Researcher: The target is the ribosomal silencing factor RsfS from Bacteroidota: MRKKDRSTSSLQYSKTGLVIDSIQDKKGEDIVVLNLEHIPDTASNQFIICQADSTTQVRAIANNIIDRLDDEMNEVPYSKEGLDRCEWVLVDYIDTVIHIFTKEKRNFYQLEDLWHDAVMEAIPNIN

The starting minibinder is: MSEEEKRIKLYEEKVEKVKNPKTKEEKQEVINIVKELIALESDELAGFLAELIHVAAKNGLVVDGALPSLLRLKKHKNGYVRQQATTALVRLIN

All structures and binding effects here are computed, not measured.

The first design is Gln83Glu, in the binder's fifth helix. What happens?

Modeller: Gln83 hydrogen-bonds to the target's Ser44 and to the backbone of Ala43 and Ser44, and rests against Phe47 and Trp115. The substitution is predicted to be deleterious. No reliable bound arrangement emerges for glutamate, so its contacts are unknown. It has glutamine's shape, which suggests that the added charge or the lost hydrogen-bond donor matters.

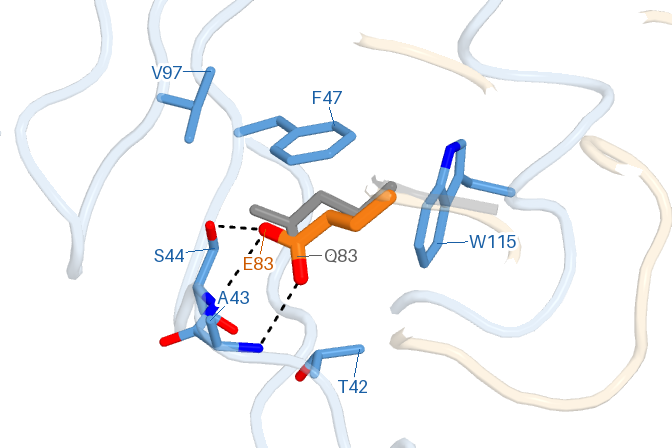
Gln83Glu, with the old side chain gray, the new one orange, and target residues including Ala43, Ser44 and Phe47 blue. Here and below, any dashes link polar atoms that lie close in one sampled model; the description keeps to bonds found in a majority of the models.

Researcher: What about Lys74Leu, in the fourth helix?

Modeller: Lys74 lies against the target's Leu114. This design outperforms the start in silico and becomes the working design. Leucine keeps that contact and probably suits a nonpolar partner better than charged lysine does. Elsewhere, binder Leu89 gains contact with target Tyr109, while binder Thr87 loses target Leu90.

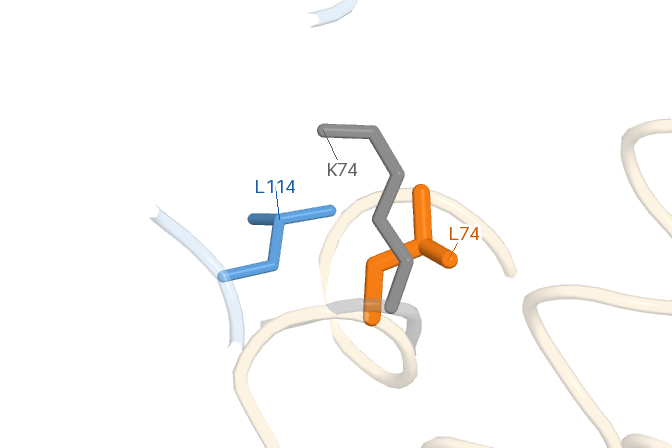
Lys74Leu beside the target's Leu114.

Researcher: And Gly79Gln, in the fifth helix?

Modeller: Gly79 only grazes the target's Ile39, Pro40, Thr42 and Trp115. In silico, the variant underperforms the working design. Glutamine meets Ile39 and Trp115, but binder Gln83 loses its Trp115 contact and its hydrogen bond to the Ala43 backbone. A side chain here may crowd that neighbouring interaction.

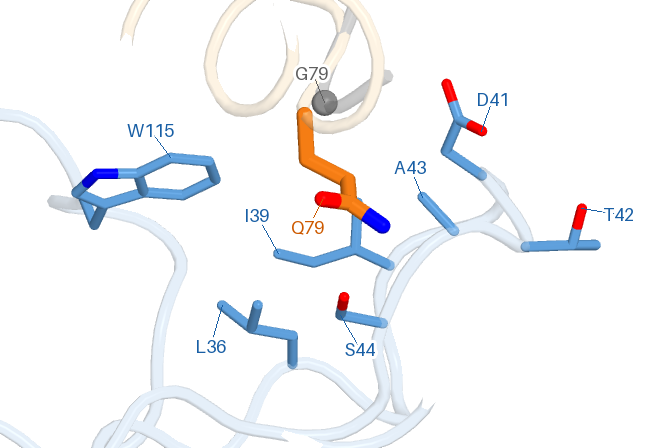
Gly79Gln with target residues including Ile39, Ala43 and Trp115.

Researcher: How does Arg82Leu fare, along the same helix?

Modeller: Arg82 leans on the target's Trp115 and forms a salt bridge with Asp117. Replacing it is predicted to be strongly deleterious. Leucine still reaches Trp115 but cannot pair with the acid, which is the likely cost. Binder Leu89 also loses target Tyr109.

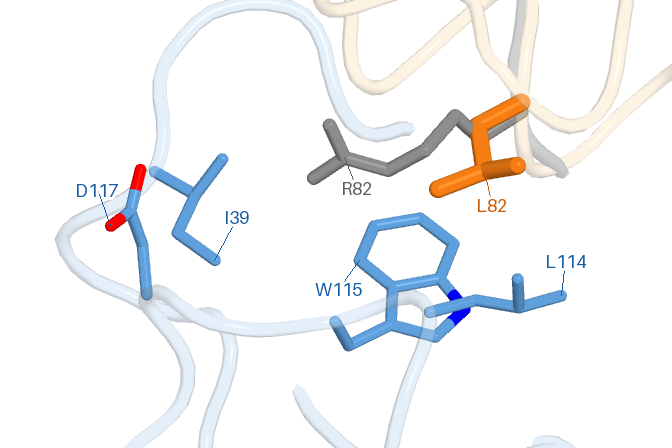
Arg82Leu with the target's Ile39, Leu114, Trp115 and Asp117.

Researcher: What does His54Leu do, in the third helix?

Modeller: His54 hydrogen-bonds to the target's Glu81. The substitution is predicted to be neutral, and histidine stays. Leucine only brushes Glu81, so the histidine's bond appears to contribute little.

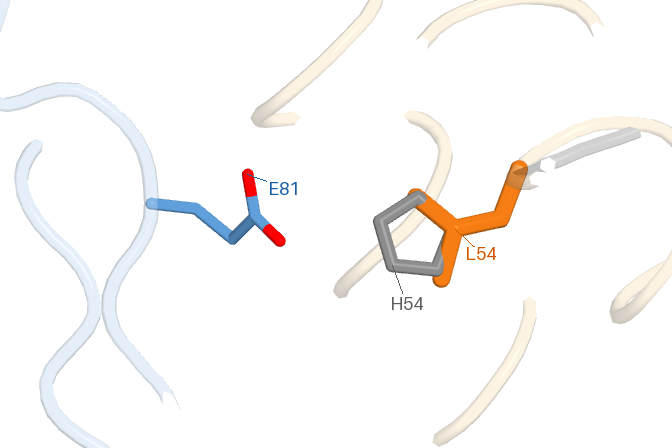
His54Leu beside the target's Glu81.

Researcher: And Thr86Phe, in the fifth helix?

Modeller: Thr86 sits against the target's Trp88. This design underperforms by a wide margin in silico. Phenylalanine touches target Trp88, Leu111, Leu114 and Trp115, so the contacts alone don't explain the result. The ring may be too bulky for the space.

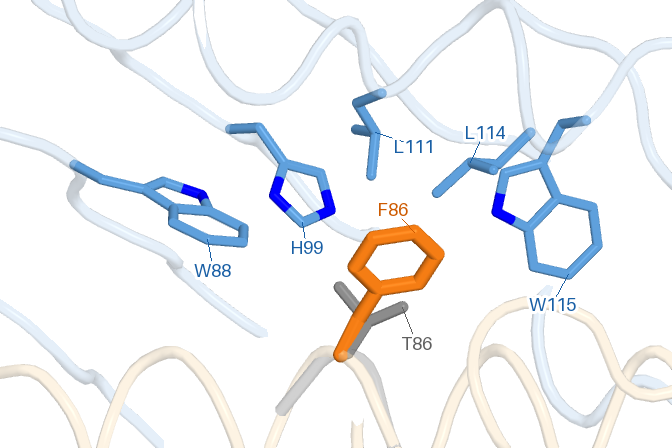
Thr86Phe among target residues including Trp88, Leu111, Leu114 and Trp115.

Researcher: What about Val90His, a turn further along?

Modeller: Val90 nestles against the target's Glu81, Trp88 and Leu90. Histidine is predicted to be strongly deleterious. It keeps those partners and adds a hydrogen bond to the Trp88 backbone. However, binder His54 loses its bond to Glu81, binder Arg91 its packing there, and binder Asn94 its contact with target Gly82. The larger, polar ring probably unsettles its neighbours.

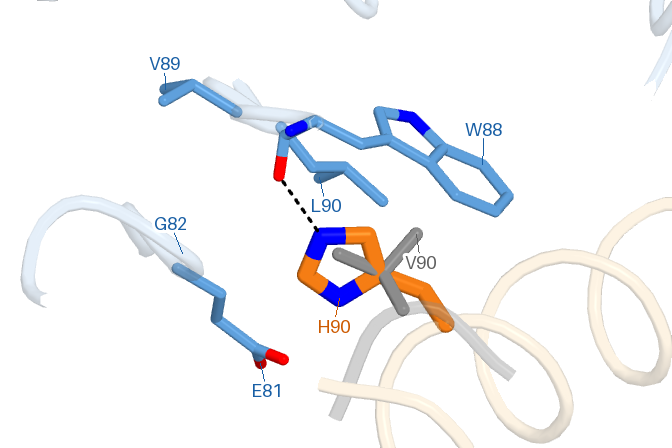
Val90His with target residues including Glu81, Trp88 and Leu90.

Researcher: Next door in the binder, what does Leu89Val do?

Modeller: Leu89 contacts the target's Trp88 and Tyr109. The prediction is neutral, so leucine remains. The shorter valine holds Trp88 but no longer reaches Tyr109, suggesting that this particular contact is dispensable.

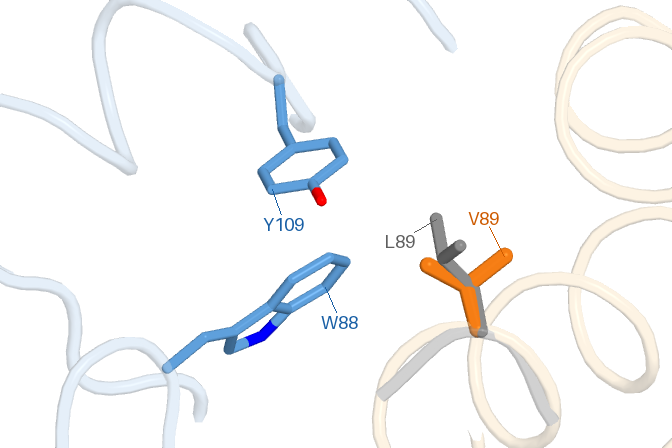
Leu89Val with the target's Trp88 and Tyr109.

Researcher: How does Gln83Trp compare with the working design?

Modeller: There, Gln83 hydrogen-bonds to the target's Ser44 and Ala43 backbone and touches Phe47 and Trp115. The variant underperforms severely in silico. Tryptophan retains the Ser44 bond and both aromatic partners, but merely rests against Ala43. Losing that backbone bond while adding bulk is a plausible cause.

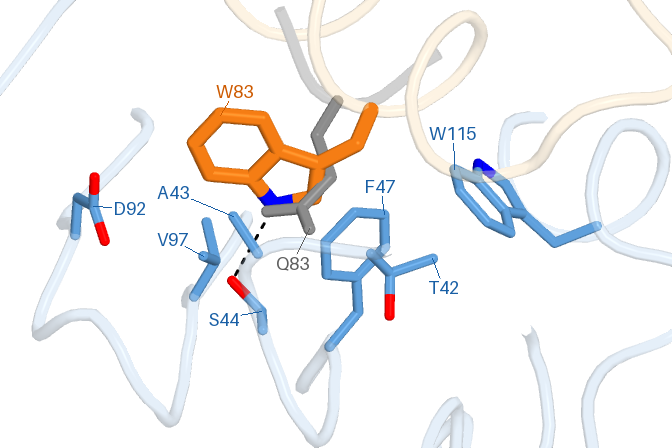
Gln83Trp with target residues including Ala43, Ser44, Phe47 and Trp115.

Researcher: And Asn94Trp, at the binder's C-terminus?

Modeller: Asn94, just beyond the fifth helix, touches the target's Gly82. This substitution is predicted to be deleterious. Tryptophan keeps Gly82 and also reaches target Asp84, so no lost contact accounts for it. Perhaps a large hydrophobic ring is poorly suited to this polar loop.

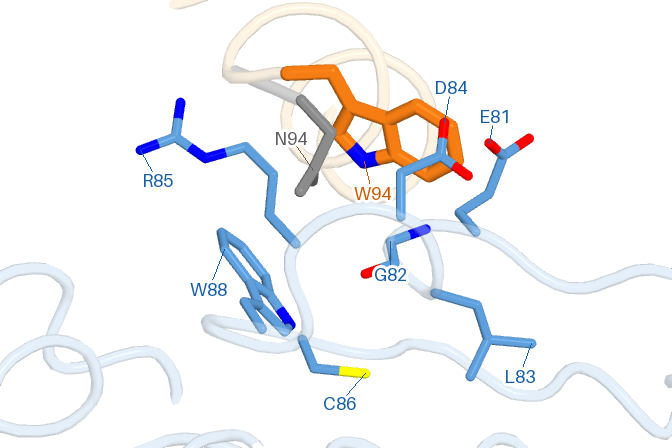
Asn94Trp with target residues including Gly82, Asp84 and Arg85.

Researcher: What happens with Val90Ala?

Modeller: The binder's valine contacts target Glu81, Trp88 and Leu90. Alanine underperforms it in silico. The smaller side chain keeps Trp88 and Leu90 but loses Glu81, while binder Asn94 gains a hydrogen bond to the Trp88 backbone. Taken with histidine, this suggests a site that a medium-sized nonpolar group fills well.

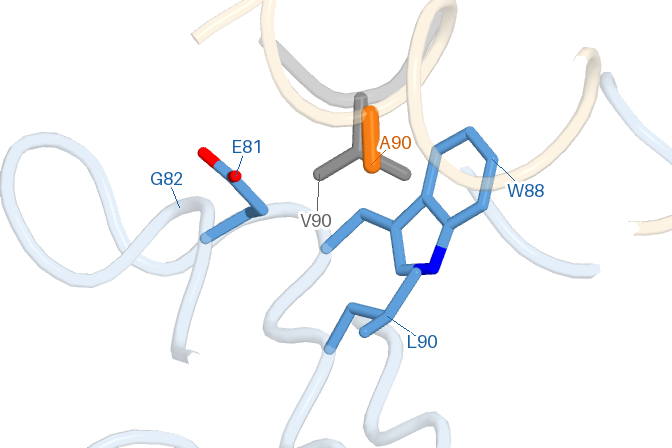
Val90Ala with the target's Glu81, Gly82, Trp88 and Leu90.

Researcher: And Gln83Gly?

Modeller: Gln83 links the target's Ala43 and Ser44 loop with Phe47 and Trp115. Removing its side chain is predicted to be deleterious. Only a faint contact with Trp115 survives, so the lost hydrogen bonds and packing are probably responsible. Glycine also tends to destabilize helices.

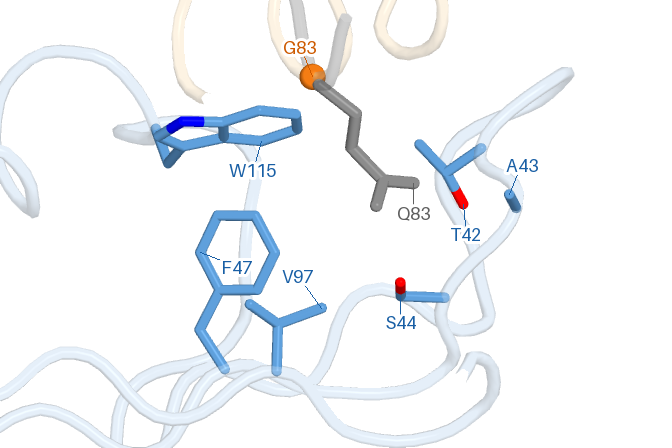
Gln83Gly with target residues including Ala43, Ser44 and Trp115.

Researcher: What about His54Tyr?

Modeller: His54 offers a hydrogen bond to Glu81, on a target strand. Tyrosine outperforms it in silico and joins Leu74 in the working design. It both bonds to Glu81 and lies against it. Since leucine gives up the bond without a predicted penalty, the gain may come from the longer ring combining bonding with closer packing.

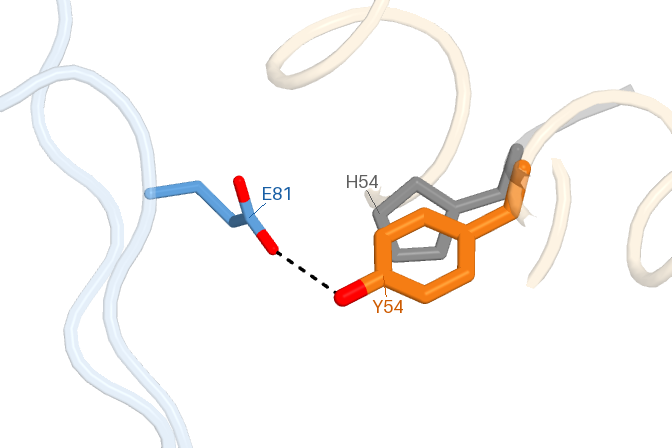
His54Tyr beside the target's Glu81.

Researcher: How does Gly79Val fare?

Modeller: Gly79 skims the target's Ile39, Pro40, Thr42 and Trp115. The design underperforms in silico. Valine contacts Ile39 and Trp115, but binder Gln83 loses its bonds to the Ala43 and Ser44 backbone, and binder Tyr80 no longer rests on target Asp41. As with glutamine, added bulk seems to hold the helix away from this loop.

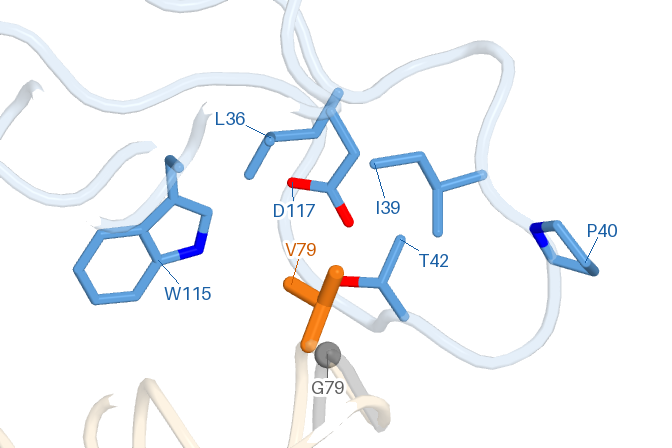
Gly79Val with target residues including Ile39, Pro40, Thr42 and Trp115.

Researcher: And Gln83Phe?

Modeller: In the working design, Gln83 bonds to the target's Ser44 and the backbone of Ala43 and Ser44, beside Phe47 and Trp115. Phenylalanine is predicted to be deleterious. It touches all of these plus target Val97, but makes no hydrogen bonds. Across the variants here, the likeliest reading is that the site prefers a neutral amide able to bond to the loop's backbone.

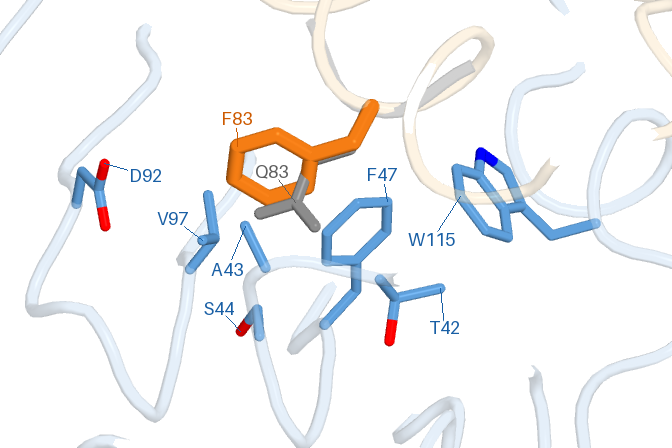
Gln83Phe with target residues including Ala43, Ser44, Phe47 and Val97.

Researcher: What does Leu67Tyr do, in the fourth helix?

Modeller: Leu67 has no consistent contact with the target. The substitution is predicted to be beneficial and is carried forward. Tyrosine hydrogen-bonds to target Tyr109, and its reach and hydroxyl probably explain the gain. Meanwhile, binder Asn94 gains a bond to the target's Arg85 backbone, and binder Gln83 loses its bond to the Ser44 backbone.

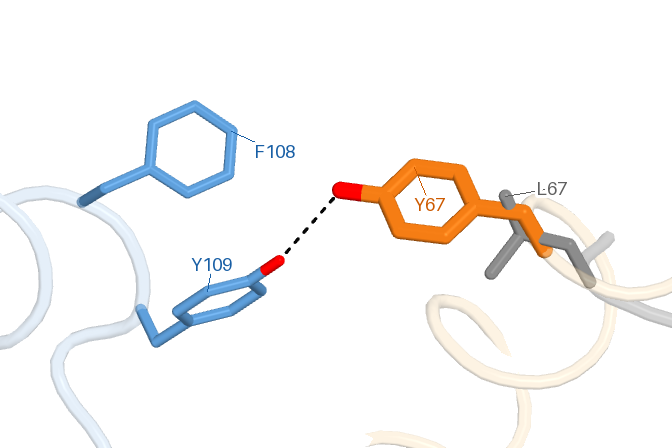
Leu67Tyr with the target's Phe108 and Tyr109.

Researcher: Which design is best overall?

Modeller: The one combining His54Tyr, Leu67Tyr and Lys74Leu: MSEEEKRIKLYEEKVEKVKNPKTKEEKQEVINIVKELIALESDELAGFLAELIYVAAKNGLVVDGAYPSLLRLLKHKNGYVRQQATTALVRLIN

It far outperforms the start in silico, and its interface is predicted with confidence.

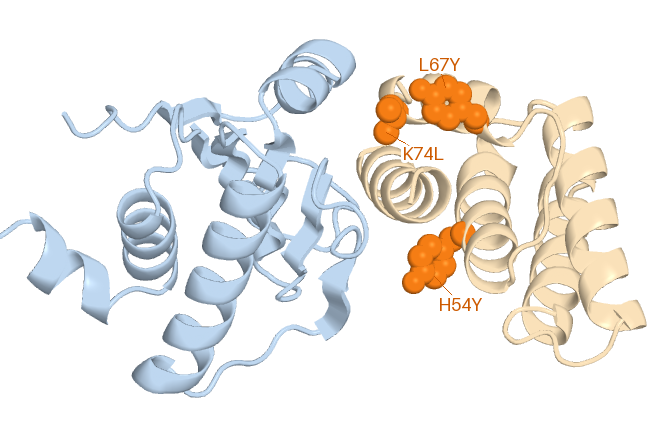
The final complex, with the target pale blue, the binder pale orange, and the side chains from His54Tyr, Leu67Tyr and Lys74Leu as orange spheres.

Researcher: What does this target want from a binder?

Modeller: The predictions favor an interface carried by the binder's fifth helix. Glycine at 79 leaves room for the target's Ala43 loop, glutamine at 83 hydrogen-bonds to it, and arginine at 82 pairs with target Asp117. Against target Trp88, they favor compact threonine at 86 and valine at 90, while 89 accepts leucine or valine.

Around that core, they favor leucine at 74 against target Leu114, and tyrosines at 54 and 67 that hydrogen-bond to target Glu81 and Tyr109.

They disfavor added bulk at 79, 86 or 94, losing the positive charge at 82, replacing the amide at 83, and either shrinking 90 or giving it a polar ring. Touching more of the target does not by itself improve predicted binding, especially when existing hydrogen bonds are lost.